Student: The target is an archaeal HEPN domain-containing protein: MRDVSEYLVFVERARRAEKAFKILWKNGLYEDALSRGYYAIIHLCFAILIKNDLTIPKTHAGLIAKLWQCRKDLKLDEKTIKSISRIQSLRESSDYGVVPTITEDDLKVVEEVIRNLKEVLGC

The starting nanobody, numbered sequentially along its chain, is: EVQLVESGGGLVQAGESLRLSCAASGSTSSILAMGWYRQPPGKQREGVAAITTSDLAGYAESVKGRFAISKANAKNTVYLQMNSLRPEDTAVYYCKVITNYGHYWGQGTQVTVSS

Co-folded model of the target and the binder:
């Protein structure tokens, strides 16, 4: 299905989340910034899959597996996929009672992934 | 809740132009995208064009180069400029609005293109 509106909604949600990510980062709210940055990354990944006529996995683990499986067709480098996995792990660790210290370097990785995914989409 | 008011349909000759309008009201702050679908006689509804709040626009292949979507942000209004109309563009055209809470459809406006 070539539903232009579905693709565009994923891109729009990612743009809104990226804006929130930058605001939260600037204001020192690193855990919240990581969460919004991850949301932006996930929606950019969904947009990439739709653009390539691929189905969207129902889980974030399924998404990572799909990105690895289709890496070359999606024109994604391995470093980007590894970084997405690391960001996902950081977010999930806080959910299980471990309070990770989210660093400036962690947020720089988020920013780099967002930039790379936007280049793949051409936006 | 979002309410949609469509206008601009009609009967035209092949090669002519029409401009459709759709104004959204109500809970419009949650809008992510606005666009147009159409249902030709005896066929399923199909997407025509959509535009996001950040001005990203997309088109069905069958209308690229002939149709242009635009919006007026201050009025929550989307427009579809339909140029070089063909008999196969004959359909009921529906405005669609996508929000964080759901999808909303207008009542539809008839566009008839005679040869």
């Amino acid at each position: 299905m070539r539903d232009v509106s579905e693709y565009l909604v994923f891109v729009e949600r990612a743009r809104r989340a990226e804006k929130a990510f930058k605001i939260l980062w600037k204001n020192g709210l690193y855990e919240d910034a990581l969460s919004r940055g991850y949301y932006a990354i996930i929606h950019l990944c969904f947009a990439i899959l739709i653009k390539n006529d691929l189905t969207i996995p129902k889980t974030h683990a399924g998404l990572i597996a799909k990105l690895w499986q289709c890496r070359k067709d999606l024109k994604l480098d391995e470093k980007t996929i590894k970084s997405i996995s690391r960001i996902q792990s950081l977010r999930e660790s806080s959910d299980y009672g471990v309070v990770p210290t989210i660093t400036e370097d962690d947020l720089k990785v988020v920013e780099e992934v967002i930039r790379n995914l936007k280049e793949v989409l051409g936006c | 809740e979002v309410q949609l008011v469509e206008s601009g349909g009609g009967l035209v000759q092949a090669g002519e132009s029409l401009r459709l309008s759709c104004a959204a009201s109500g809970s419009t702050s949650s809008i992510l995208a606005m666009g147009w679908y159409r249902q030709p006689p005896g066929k399923q509804r199909e997407g025509v064009a959509a535009i996001t709040t950040s001005d990203l626009a997309g088109y069905a292949e069958s209308v690229k180069g002939r149709f242009a979507i635009s919006k007026a942000n201050a009025k929550n209004t989307v427009y579809l400029q339909m140029n070089s109309l063909r008999p196969e563009d004959t359909a009921v055209y529906y405005c669609k609005v996508i929000t964080n809470y759901g999808h909303y459809w207008g009542q539809g406006t008839q566009v008839t293109v005679s040869s």

Tutor: Nothing here is measured; every structure and effect is a prediction.

Student: Does G58D undermine what the starting design does well?

Tutor: No, it is predicted to build on it. The binder's Gly58, in CDR2, only grazes the target's Val4 and Leu8. Aspartate supplies a side chain that forms a salt bridge with the target's Arg2 and rests against Tyr7, which probably explains the gain. This mutant becomes the template, the design that further replacements start from.

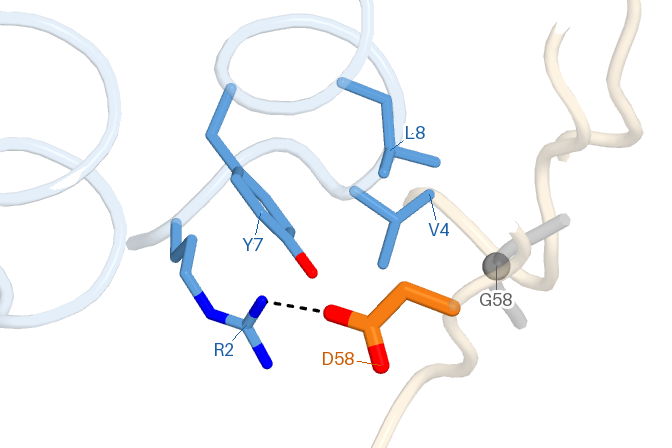
G58D near the target's Arg2, Val4, Tyr7 and Leu8, with the old residue gray, the new one orange and the target blue. Dashes in these pictures mark polar contacts in a single prediction; the text follows the consensus of the predictions, so the two can differ.

Student: What's Y59K likely to do to binding?

Tutor: Likely enhance it, so Lys59 joins the template. The binder's Tyr59 hardly reaches the target, and lysine makes no lasting contact, so any benefit seems indirect. The binder's framework residue Tyr37 shifts from the target's Asp3 toward Val4 and the Ser5 backbone, while its Ile98 gains contact with the target's Glu6.

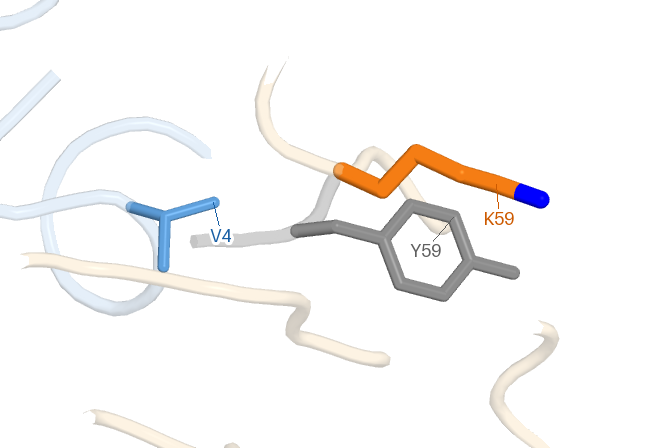
Y59K beside the target's Val4.

Student: Can you tell me whether A57P/I98T makes a weaker binder?

Tutor: Yes, a far weaker one is predicted, with no reliable bound arrangement. In the template, the binder's Ala57 just brushes the target's Leu8, while Ile98, in CDR3, lies against the target's Ser5, Glu6 and Val9. Proline may distort CDR2, or threonine may offer too little hydrophobic surface; the pair leaves this open.

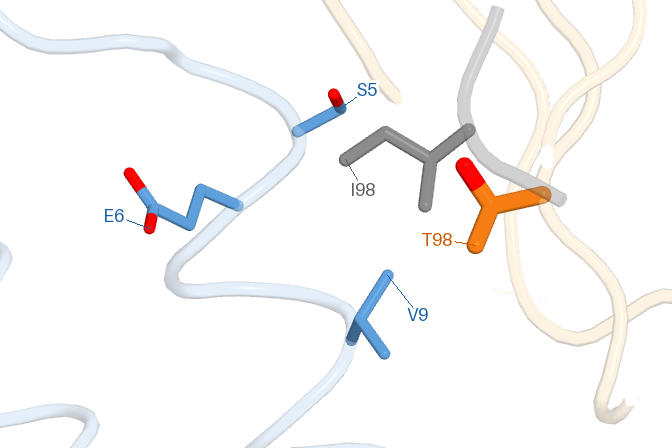
I98T with the target's Ser5, Glu6 and Val9.

Student: If we introduce A33V, should we expect the binder to improve?

Tutor: No, expect no meaningful change. Valine at this CDR1 position fits against the target's Ser5, Leu8 and Val9, which alanine scarcely touches. However, the binder's Thr52 loses its hydrogen bond to the target's Glu12, so gains and losses may cancel. The template keeps alanine.

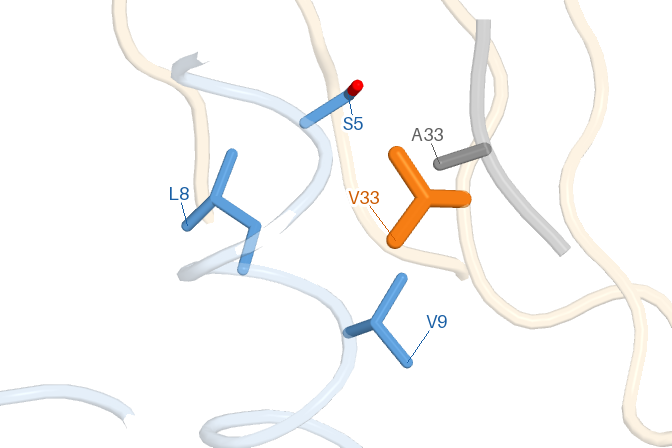
A33V with the target's Ser5, Leu8 and Val9.

Student: Does I98R undermine the template?

Tutor: Yes, in the prediction it does. The binder's Arg98 forms a salt bridge with the target's Glu6, but gives up isoleucine's contacts with Ser5 and Val9 and brings positive charge near the target's Arg13. The new ion pair apparently cannot pay for the lost packing and the repulsion.

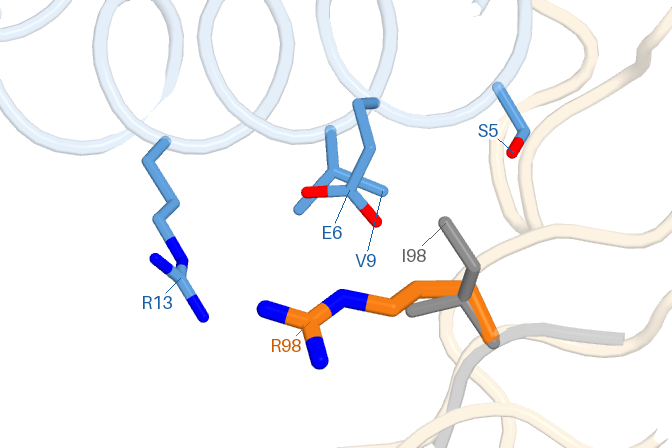
I98R among the target's Ser5, Glu6, Val9 and Arg13.

Student: What's D58N/I98P likely to do?

Tutor: Likely diminish binding. The binder's Asn58 keeps contact with the target's Leu8 and hydrogen-bonds to the Val4 backbone, but leaves Tyr7. Its Pro98 retains only the target's Val9, out of isoleucine's three partners. Either loss could be responsible.

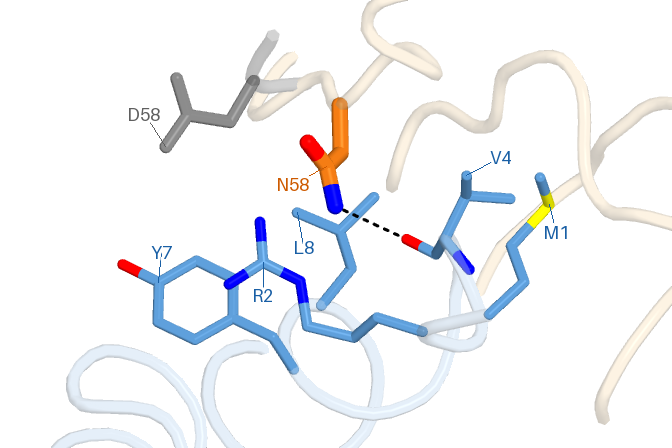
D58N near the target's Val4, Tyr7 and Leu8.

Student: I wonder whether L56Y/D58N weakens the binder.

Tutor: Yes, greatly, by prediction, and no credible complex emerges. The binder's Leu56, in CDR2, normally sits against the target's Leu8, Val11 and Arg15. A tyrosine ring may be too bulky for that helical surface, but removing the charge of the binder's Asp58 could also contribute.

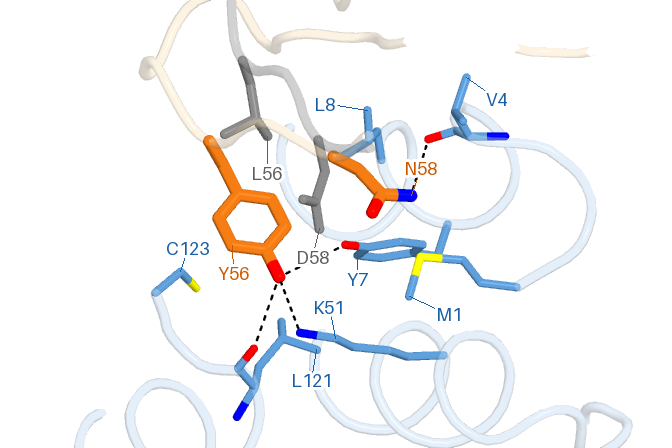
L56Y and D58N with target residues including Val4, Tyr7 and Leu8.

Student: Should we expect an improvement from I51A?

Tutor: No, expect a steep decline. The binder's Ile51 has only marginal contact with the target's Leu8, and alanine has no stable contact. Neighboring interactions reshuffle, but hardly explain so large a drop. This position usually faces a nanobody's core, so shrinking it may remove support for CDR2.

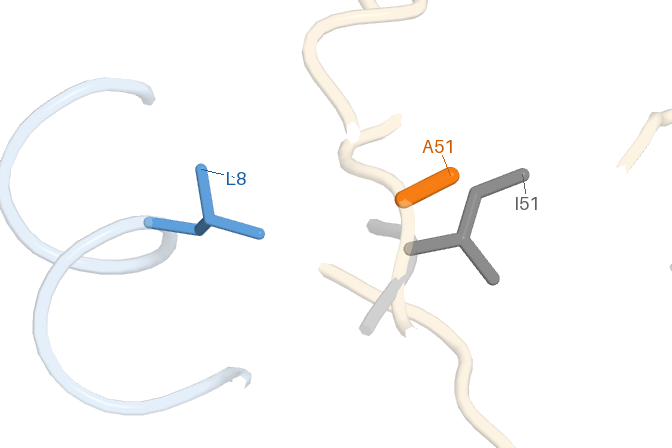
I51A near the target's Leu8.

Student: Does A33T/S54R undermine what the template does well?

Tutor: Yes, severely: the prediction finds no dependable binding position. Threonine puts a polar group near the target's hydrophobic Val9, and arginine replaces the binder's Ser54, which hydrogen-bonds to the target's Glu12. Arginine might suit that glutamate, but the target's Arg15 and Arg16 are close by and could repel it. Neither replacement can be blamed separately.

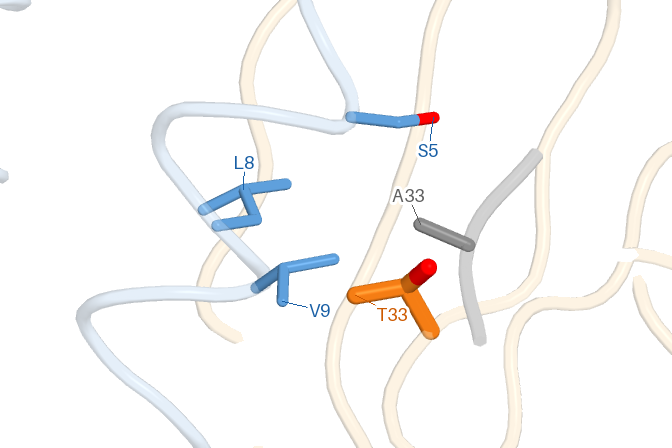
A33T with the target's Ser5, Leu8 and Val9.

Student: What's the likely effect of L32F/A57P on binding?

Tutor: Likely a large loss, with no trustworthy placement on the target. The binder's Leu32, in CDR1, leans on the target's Val9, where phenylalanine may not fit. Both mutants containing Pro57 fare very badly, which casts suspicion on the proline without isolating it.

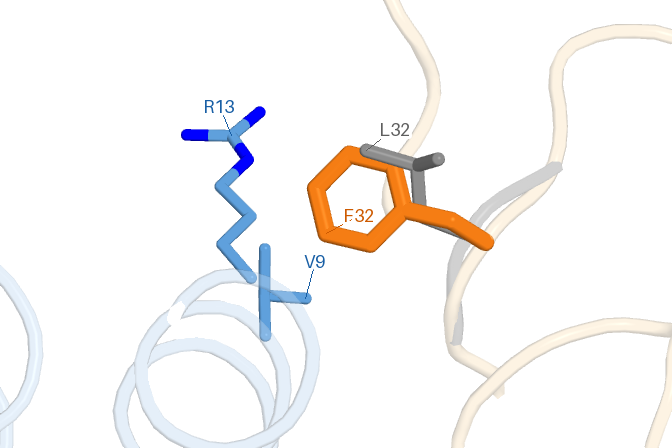
L32F, laid onto the template's pose, beside the target's Val9 and Arg13.

Student: Might D55G make this a weaker binder?

Tutor: Not weaker, just equivalent, as modelled. Neither aspartate nor glycine at this CDR2 position holds a contact with the target. Elsewhere, CDR1 gains contacts while the binder's Tyr37 and Asp58 lose some. The side chain seems dispensable, though the template stays unchanged.

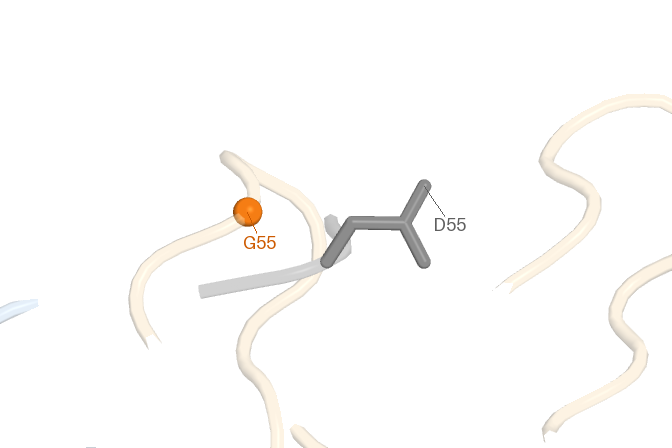
D55G, with no target residue close enough to draw.

Student: If we introduce A33V/L56D, should we expect improvement?

Tutor: Yes, a large improvement is expected, and both replacements enter the template. The binder's Val33 again fills the space by the target's Ser5, Leu8 and Val9. Its Asp56 leaves the target's Leu8 but still touches Val11 and Arg15, adding a salt bridge to that arginine despite the like charge of Glu12 nearby. Since A33V alone changes little, the aspartate probably makes the difference, although it may need the valine's help.

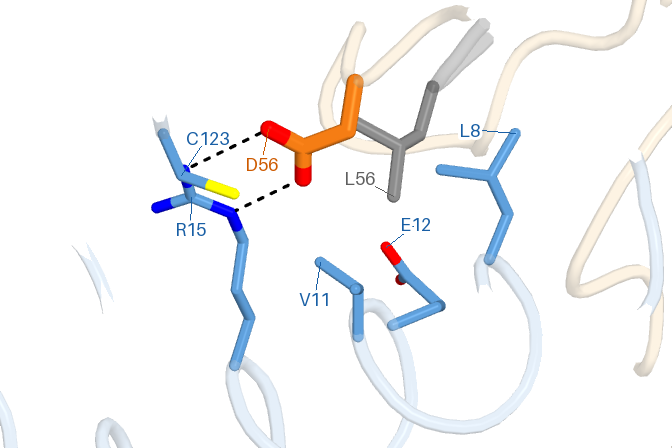
L56D with the target's Leu8, Val11, Glu12 and Arg15.

Student: Does T52P undermine this new template?

Tutor: Yes, it is predicted to do so badly. The binder's Thr52, in CDR2, touches the target's Leu8 and Glu12 and hydrogen-bonds to the glutamate. Proline has no hydroxyl and keeps only the Leu8 contact. The binder's Asp56 also stops packing against the target's Val11 and Arg15, suggesting that the disturbance spreads along the loop.

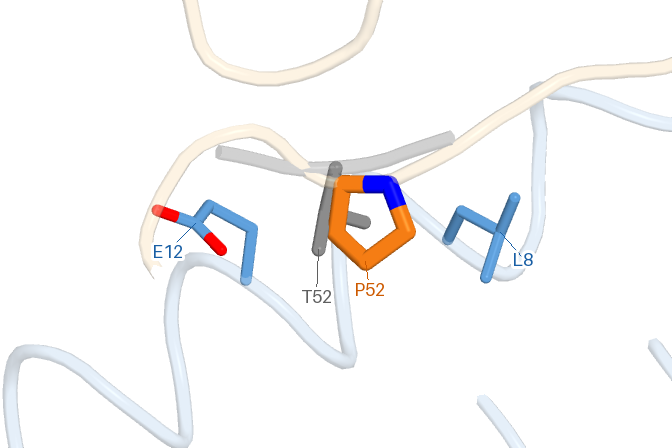
T52P with the target's Leu8 and Glu12.

Student: What's S54H likely to do to binding?

Tutor: Likely next to nothing. The binder's Ser54 bonds to the target's Glu12 through both backbone and side chain. Histidine keeps the side-chain hydrogen bond and lies against Glu12 and Arg15, which may offset the lost backbone bond. Serine stays.

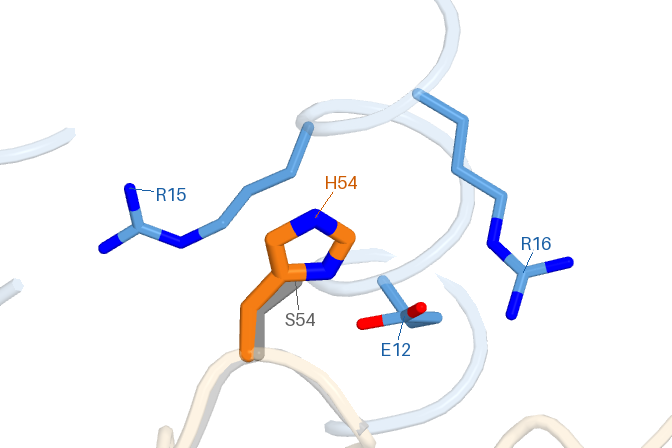
S54H with the target's Glu12, Arg15 and Arg16.

Student: Could you tell me whether V33P weakens the binder?

Tutor: Yes, predicted binding is far weaker. Proline keeps the target's Val9 but loses valine's contacts with Ser5 and Leu8. The binder's Thr53 also loses its hydrogen bond to the target's Arg16, and its Ser54 loses the backbone bond to Glu12. Alanine is tolerated here with little packing, so proline's backbone constraint is the likelier cause.

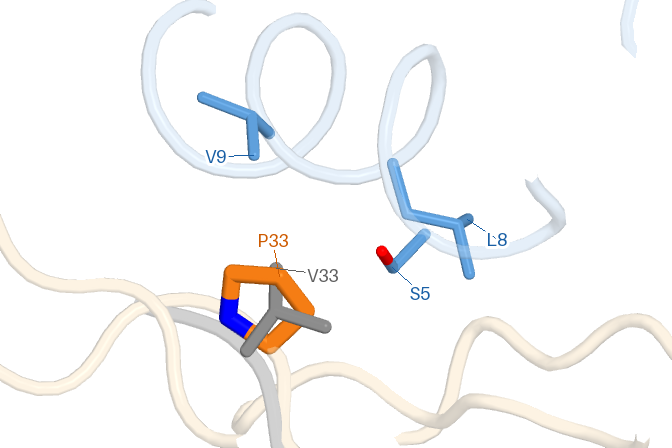
V33P with the target's Ser5, Leu8 and Val9.

Student: Should we expect D58W/K96Q to improve the binder?

Tutor: No, expect a decline. The binder's Asp58 touches and hydrogen-bonds to the target's Tyr7, whereas tryptophan rests on Met1 and Val4 instead. In CDR3, Gln96 adds a hydrogen bond to the target's Ser5, which lysine only skims, but the binder's Tyr37 loses its hold on the target's Asp3. The lost contacts seem to outweigh the new ones, though the two replacements cannot be separated.

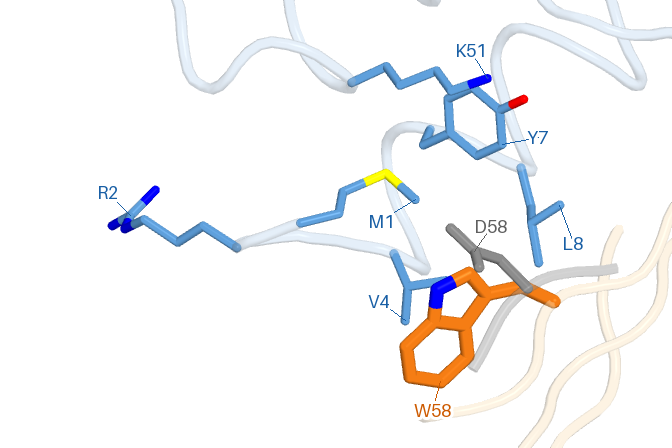
D58W with target residues including Met1, Val4 and Tyr7.

Student: Which design comes out best?

Tutor: The one carrying A33V/L56D/G58D/Y59K, predicted with a confident interface to bind far better than the start: EVQLVESGGGLVQAGESLRLSCAASGSTSSILVMGWYRQPPGKQREGVAAITTSDDADKAESVKGRFAISKANAKNTVYLQMNSLRPEDTAVYYCKVITNYGHYWGQGTQVTVSS

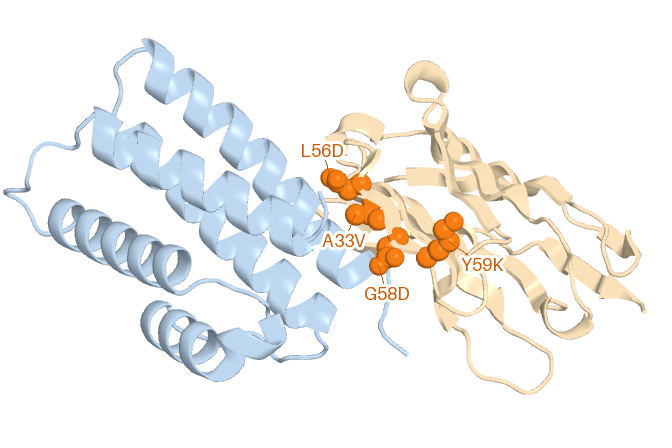
The final complex, with the target pale blue, the binder pale orange and the side chains that differ from the start as orange spheres.

Student: So what does this target want from a binder?

Tutor: The predictions favor hydrophobic side chains of modest size against the target's Leu8 and Val9, supplied by the binder's Val33 and Ile98, with polar groups around them. The binder's Thr52, Thr53 and Ser54 all hydrogen-bond to the target's Glu12, though histidine also serves at 54. The target's Arg16 bonds to the binder's Thr53 and Ile31 backbone, and its Asp3 and Ser5 to the binder's Tyr37.

Aspartates are favored at binder positions 56 and 58, facing the target's Arg15 and Tyr7 respectively. Away from direct contact, the predictions prefer Lys59 to tyrosine and Ile51 to alanine.

They disfavor proline at binder positions 33 and 52, and arginine at 98, near the target's Arg13. Proline at 57 or 98 and large aromatics at 32, 56 or 58 also look risky, but those appear only alongside other replacements.